# Designing a minibinder around a methionine on a DUF86 protein

A methionine sits in the middle of this site on a DUF86 domain-containing protein, in a largely helical patch of greasy side chains bordered by acidic residues and an arginine. Our starting point is a 91-residue minibinder.

Target sequence: MIESDAIRLRHMLDAAQRAMSFAARRSREDLDKDEMLTLSLVKCIEIIGEAATKVSDECQKTNPGIPWDDIIGMRNRLIHAYFDINRDIVWSTITEDLPSLVAELKAVLPDESEQQT

Starting binder: GRRRFSEAEIRERRERFRRIYRSFLEMLRRRGIRLSGELIDLLAEVIELAAAVEFSAFSLLYLYGLVVSGPEEEAKELARRMIERLRRERR

Here is the predicted structure of the unmutated complex.
């Protein structure tokens, strides 16, 4: 795995974990009442998509458990549909898809604690 | 490891996905976006199939974004590919 791919994968992981942290102890209904939460979750999804567009084809091929085409495709469209995004889909992405994405990314990336903090 | 859903789980998921679909159609109406009958049928089929399998919300974000901002023929093509994937995953 080349260094630029590792950087992009770490960006995806960090954004996914941040989104899950923002949604922790929250509910789907909170997205109707808290625009800042909703925008923050959408931004995290956008960051995941943006980083995914920059991951090499080779890295994508070796990690087929990640739905690269859907993630990249949604990123290209998310900007155009920003204010019309269905909050149910945003919530489903965070609660139903991000946990498995995090697991896939951690399996590819070495333990980050080895990098020192 | 594909997850199988119980009848009760499928009913709950179907209700949830239909709610998402209705919300999306209402947004299209507010923006004056009209869809062909074929695309409407394809979208409905995606929603019905998605209730029975593990289905990524990234796929819905992509599809709905393309319906809103892209050529209708591209949205139809994507919906057809999703239907093929969903049918395969049910097998």
């Amino acid at each position: 795995m080349i260094e630029s791919d590792a950087i992009r994968l770490r960006h995806m992981l960090d954004a996914a974990q941040r989104a899950m942290s923002f949604a922790a102890r929250r509910s789907r209904e909170d997205l109707d009442k808290d625009e800042m939460l909703t925008l923050s979750l959408v931004k995290c999804i956008e960051i995941i998509g943006e980083a995914a567009t920059k991951v090499s084809d080779e890295c994508q091929k070796t990690n087929p458990g990640i739905p690269w085409d859907d993630i990249i495709g949604m990123r290209n469209r998310l900007i155009h549909a920003y204010f019309d995004i269905n909050r149910d889909i945003v919530w489903s992405t965070i609660t139903e898809d991000l946990p498995s994405l995090v697991a896939e990314l951690k399996a590819v990336l070495p333990d980050e604690s080895e990098q020192q903090t | 490891g594909r997850r199988r859903f119980s009848e009760a789980e499928i009913r709950e998921r179907r209700e949830r996905f239909r709610r998402i679909y209705r919300s999306f159609l209402e947004m299209l109406r507010r923006r004056g976006i009209r869809l062909s009958g074929e695309l409407i049928d394809l979208l409905a089929e995606v929603i019905e199939l998605a209730a029975a399998v593990e289905f990524s919300a990234f796929s819905l974000l992509y599809l709905y974004g393309l319906v809103v901002s892209g050529p209708e023929e591209e949205a139809k093509e994507l919906a057809r590919r999703m239907i093929e994937r969903l049918r395969r995953e049910r097998r």

Every structure and binding change here is a computational prediction, unconfirmed by measurement. In each round, a script mutates the best design so far, which we call the parent sequence.

## Round 1: p.Leu61Arg

Leu61, in binder helix 3, rests against the target's Met74 and Ile89. What does arginine here do to affinity?

Prediction: Lowers it. The variant has no reliable binding pose, probably because a charge suits this greasy patch poorly.

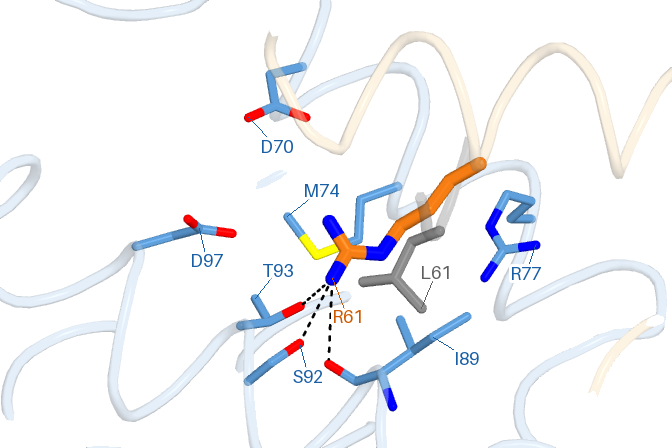
p.Leu61Arg near target Met74 and Ile89, with the old side chain gray, the new one orange and target residues blue. Here and below, any dashes link polar atoms that lie close in one sampled model; the text follows the consensus of the predictions, so the two can differ.

## Round 2: p.Leu86Ala

The binder's Leu86, in helix 4, makes no consistent target contact. What does alanine do to binding?

Prediction: It weakens binding, and the pose becomes uncertain. Interface contacts don't explain this; the leucine may support the binder's own fold.

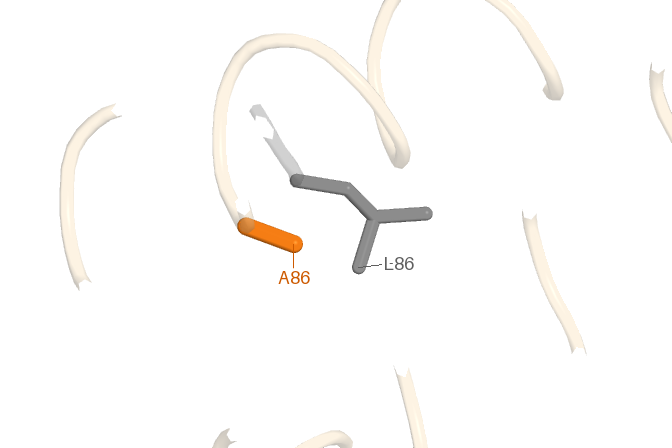
p.Leu86Ala, with no target residue close enough to draw.

## Round 3: p.Phe58Met

Phe58, in binder helix 3, nestles among target Asp70, Ile71, Met74, Thr93 and Asp97. Would methionine make a stronger or weaker binder?

Prediction: Weaker, with no dependable pose. Methionine is hydrophobic too, but its flexible chain may be a poor substitute for a flat ring.

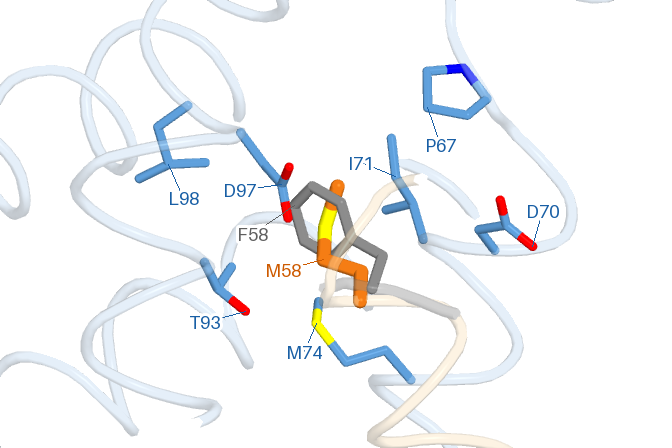
p.Phe58Met among target Asp70, Ile71, Met74 and Thr93.

## Round 4: p.Tyr62Glu

The binder's Tyr62, in helix 3, lies across target Gly73, Met74 and Arg77. Is glutamate a gain, a loss or neutral for binding?

Prediction: Loss. No convincing complex emerges. Glutamate could in principle pair with Arg77, but likely cannot replace the ring's broad packing surface.

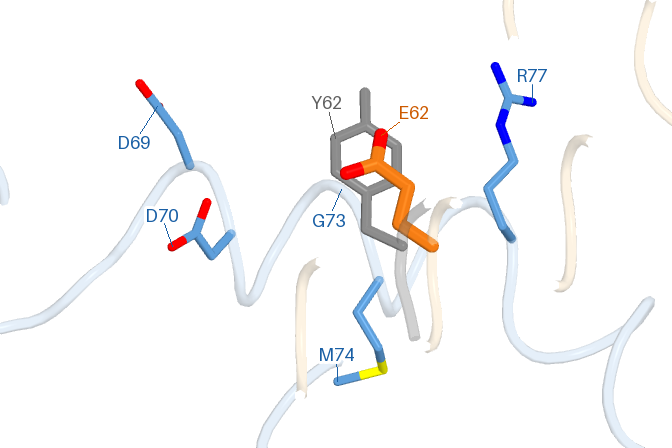
p.Tyr62Glu beside target Gly73, Met74 and Arg77.

## Round 5: p.Phe58Ile

Back to the binder's Phe58, lodged by target Ile71, Met74 and Thr93. How does isoleucine affect affinity?

Prediction: Lowers it, leaving the pose unresolved. The shorter, branched side chain suggests that greasiness alone is insufficient here: shape and reach probably matter.

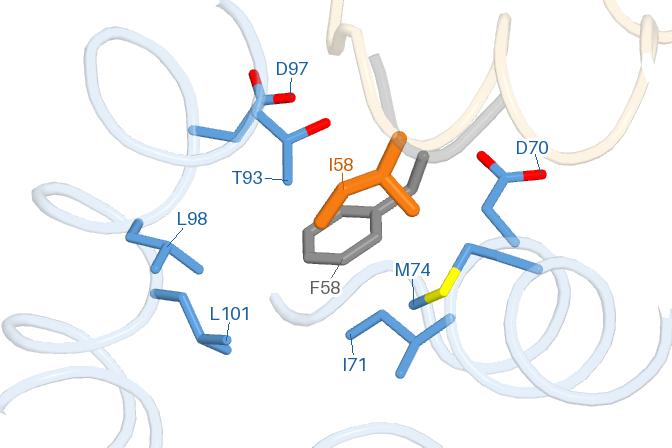
p.Phe58Ile with target Ile71, Met74, Thr93 and Leu98.

## Round 6: p.Gly65Asp

Gly65, in binder helix 3, only grazes the target's Arg77. What does aspartate do to binding?

Prediction: It weakens binding. The variant cannot be placed with confidence. Perhaps this close approach leaves little room for a charged side chain.

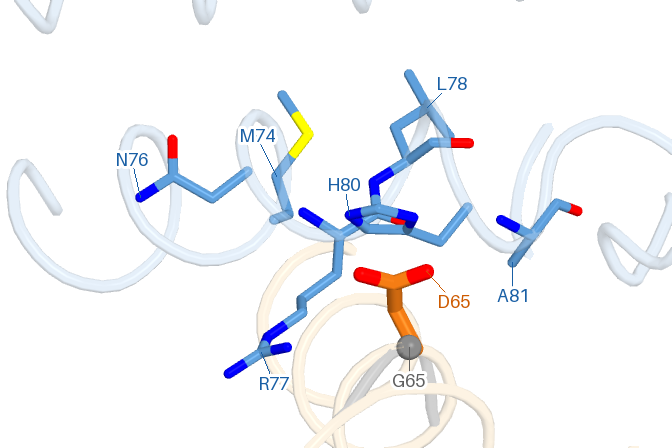
p.Gly65Asp, laid onto the parent's pose, near target Met74, Arg77 and Leu78.

## Round 7: p.Leu61Asp

The binder's Leu61 covers target Met74 and Ile89. With aspartate instead, is the binder stronger or weaker?

Prediction: Weaker, again without a trustworthy pose. Both charges fare badly, pointing to the cost of burying either against nonpolar residues.

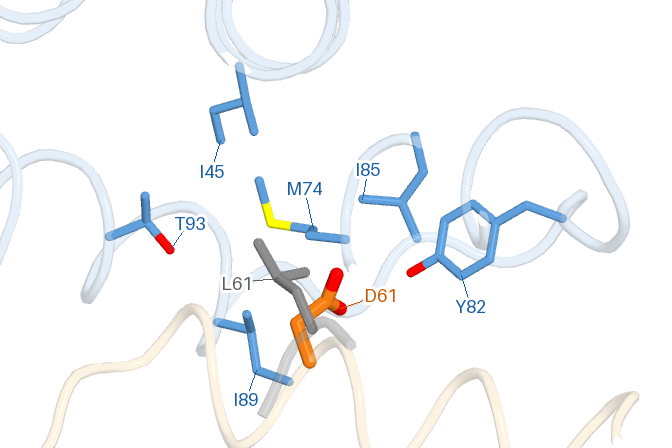
p.Leu61Asp facing target Met74, Ile85 and Ile89.

## Round 8: p.Ser56His

Ser56, in the binder loop before helix 3, brushes target Pro67 and Asp97. Would you label histidine a gain, a loss or neutral?

Prediction: Neutral, or nearly so. His56 packs against both residues, while the binder's Phe58 loses touch with target Asp70. The changes may cancel, and the parent sequence stays.

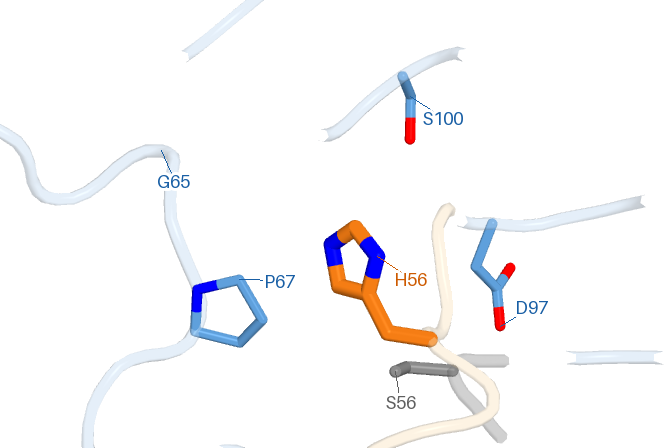
p.Ser56His next to target Pro67 and Asp97.

## Round 9: p.Ser59Gly

Ser59, in binder helix 3, hydrogen-bonds to the target's Asp70. What does glycine do to affinity?

Prediction: Raises it greatly, and this becomes the parent sequence. Gly59 hardly reaches Asp70. The binder's Ser56 now packs against target Asp97, while Phe58 leaves Asp97 and contacts target Leu98 and Leu101. Removing the side chain may let the ring settle deeper, outweighing the lost bond.

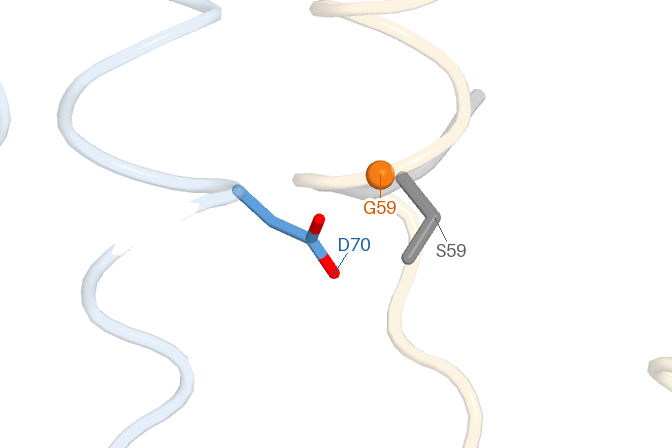
p.Ser59Gly opposite target Asp70.

## Round 10: p.Leu61Arg

In the new parent, binder Leu61 still sits on target Met74 and Ile89. What does arginine do to binding now?

Prediction: It weakens binding severely, and no credible pose remains. Even the improved interface appears unable to accommodate a charge here.

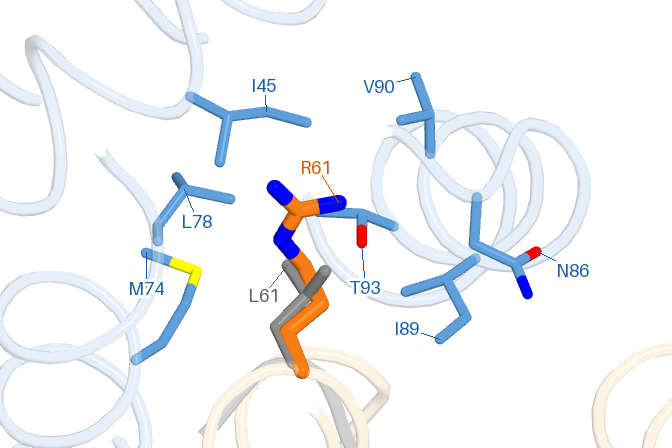
p.Leu61Arg amid target Met74, Leu78, Ile89 and Thr93.

## Round 11: p.Val68Thr

Val68, in binder helix 3, has no lasting contact with the target. Does threonine give a stronger or weaker binder?

Prediction: Weaker. Thr68 makes no lasting contact either, so the interface offers no explanation. The added hydroxyl might disturb the binder's own packing.

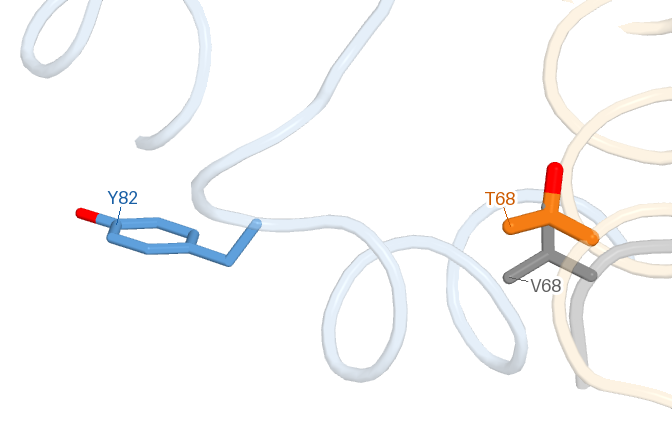
p.Val68Thr near target Tyr82.

## Round 12: p.Phe58Tyr

The binder's Phe58 now contacts target Asp70, Ile71, Met74, Thr93, Leu98 and Leu101. Is tyrosine a gain, a loss or neutral?

Prediction: A large loss, with no well-defined pose. Tyrosine adds only a hydroxyl, suggesting a snug pocket with little room for a polar tip.

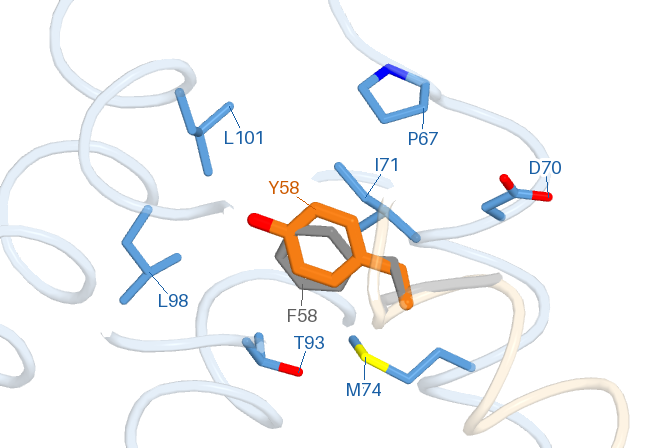
p.Phe58Tyr surrounded by target Ile71, Met74, Leu98 and Leu101.

## Round 13: p.Ser69Asp

The binder's Ser69, in helix 3, only skims target Arg77 in this parent. How does aspartate change affinity?

Prediction: Lowers it, although the new aspartate forms a salt bridge with Arg77. The contacts don't account for this. Stripping water from the charges may cost more than pairing them returns.

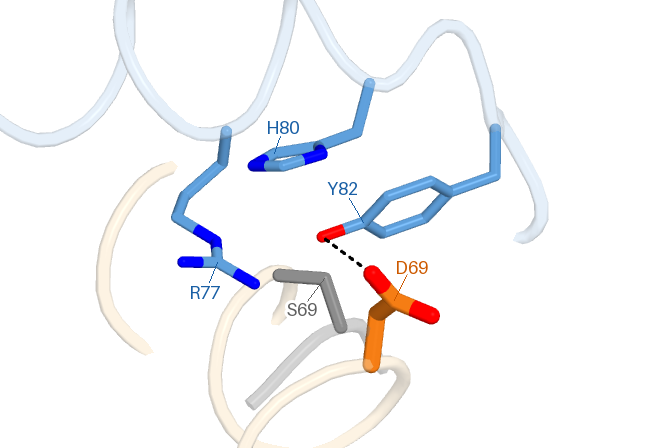
p.Ser69Asp by target Arg77, His80 and Tyr82.

## Round 14: p.Phe58Met

With Gly59 beside it, binder Phe58 reaches past target Ile71 and Met74 to Leu98 and Leu101. What does methionine do to binding in this setting?

Prediction: It weakens binding sharply. Met58 keeps target Ile71, Met74 and Thr93 and adds packing and a backbone hydrogen bond with Asp97, but loses Asp70 and both leucines. Elsewhere, binder Arg30 pairs with target Asp84, binder Ser69 bonds to Arg77, and binder Ser56 leaves Asp97. The polar gains apparently cannot offset a less well-filled pocket.

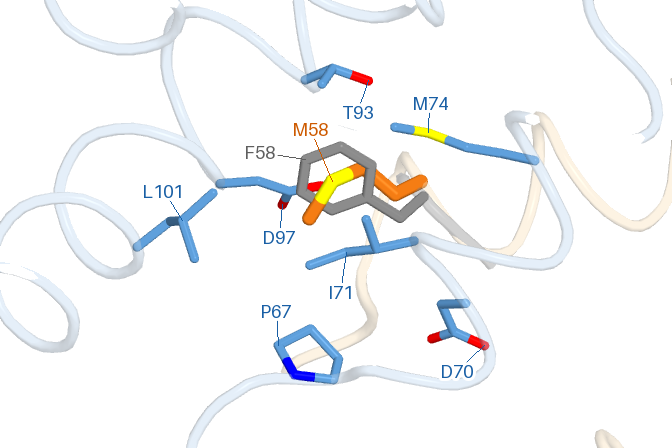
p.Phe58Met among target Ile71, Met74, Thr93 and Asp97.

## Round 15: p.Arg19Tyr

Arg19, in binder helix 1, makes only glancing contact with target Asp88. Would tyrosine make the binder stronger or weaker?

Prediction: Stronger, so the mutation carries forward. Tyr19 packs against Asp88 and hydrogen-bonds to it. The binder's Ser23 and Met27 also gain packing with target Asp88 and Asn86, respectively. The ring probably seats helix 1 better than the flexible arginine does.

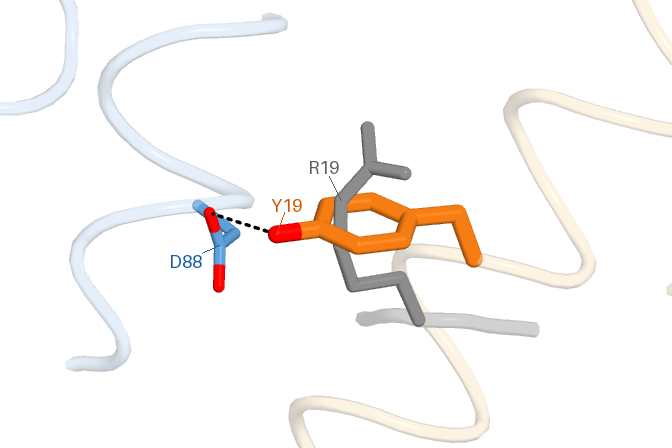
p.Arg19Tyr alongside target Asp88.

## Round 16: p.Ala57Ser

Ala57, in binder helix 3, touches target Ser92 and Thr93, with a backbone hydrogen bond to Asp97. Is serine a gain, a loss or neutral?

Prediction: Gain, and it joins the parent sequence. Ser57 keeps those contacts and adds hydrogen bonds to Ser92 and Asp97, while binder Phe58 regains contact with Asp97. A small hydroxyl seems well matched to this polar rim.

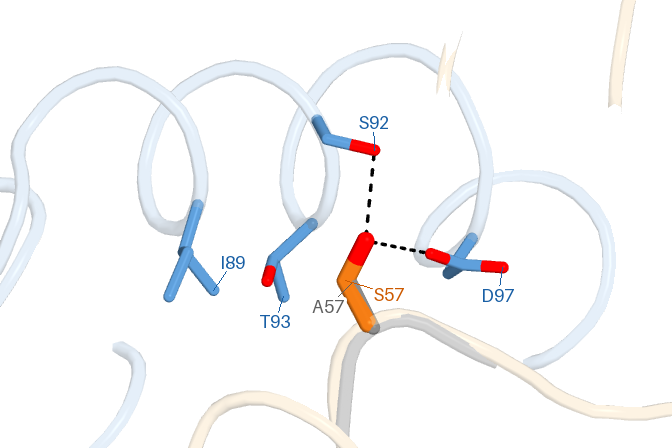
p.Ala57Ser with target Ser92, Thr93 and Asp97.

## Round 17: p.Leu61Asn

The binder's Leu61 now packs against target Met74, Ile85, Ile89 and Thr93. What does asparagine do to affinity?

Prediction: Lowers it greatly. Asn61 keeps Met74 and Ile89 and hydrogen-bonds to Thr93, but loses Ile85; binder Met27 picks up target Asp84. Alongside arginine and aspartate, this suggests that polarity itself is unwelcome, even without a charge.

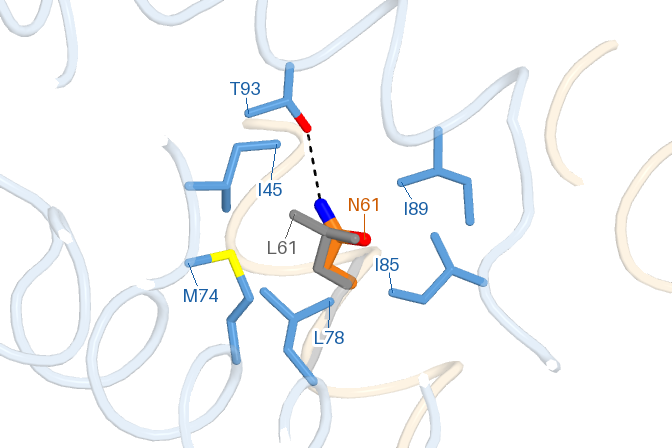
p.Leu61Asn facing target Met74, Ile85, Ile89 and Thr93.

## Round 18: p.Leu60Val

Leu60, in binder helix 3, leans on the target's Ile89. What does valine do to binding?

Prediction: It weakens binding. Val60 still touches Ile89, and binder Tyr19 recovers a hydrogen bond to target Asp88 that this parent lacks, but binder Phe58 loses Asp97. Valine is shorter and less suited to helices, which may shift the neighboring residues.

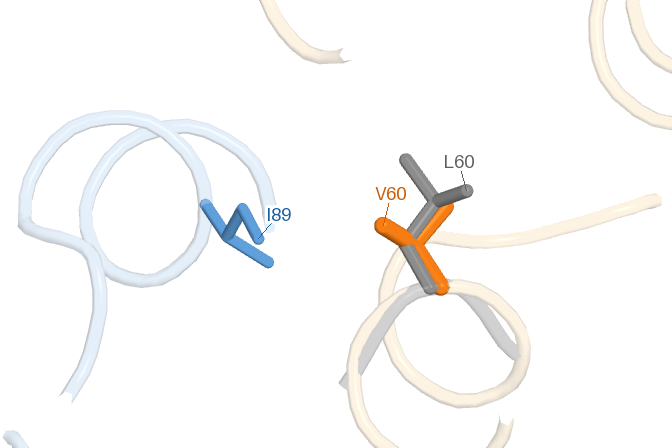
p.Leu60Val against target Ile89.

## The best design

The best design comes from round 16 and carries p.Arg19Tyr/p.Ala57Ser/p.Ser59Gly. It is predicted to bind far better than the start, with a confidently modelled interface.

Final binder: GRRRFSEAEIRERRERFRYIYRSFLEMLRRRGIRLSGELIDLLAEVIELAAAVEFSSFGLLYLYGLVVSGPEEEAKELARRMIERLRRERR

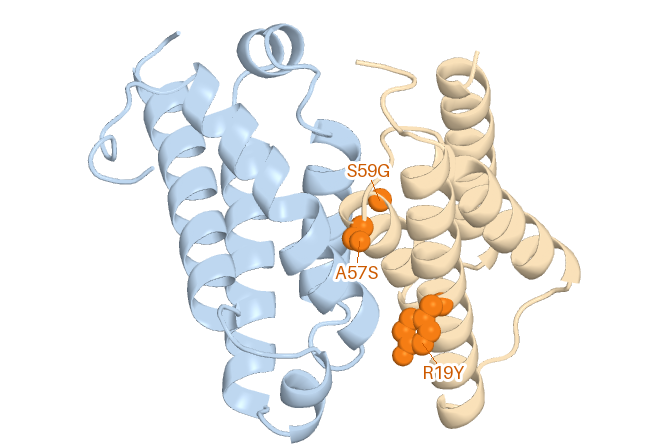
The final complex, with the target pale blue, the binder pale orange and side chains that differ from the start as orange spheres.

## What this target wants

The predictions favor a hydrophobic core on binder helix 3, built around target Met74. Binder position 58 prefers phenylalanine, reaching toward target Ile71, Leu98 and Leu101. Position 61 prefers leucine over every polar replacement tried. Binder Tyr62 supplies a ring over target Gly73 and Arg77, and Leu60 covers target Ile89.

Around that core, the predictions favor glycine at binder positions 59 and 65, serine at 57 to bond with target Ser92 and Asp97, and tyrosine at 19 against target Asp88. In the final model, binder Arg16, Arg31 and Arg85 form salt bridges with target Glu96, Asp84 and Asp70, respectively, though no round tests them.

The predictions argue against reshaping Phe58, putting polar groups at 61, or adding acids at binder positions 62, 65 or 69 just because target Arg77 is nearby. They also favor keeping binder Val68 and Leu86, despite their lack of steady target contact. Here, close packing appears to count for more than an extra hydrogen bond or salt bridge.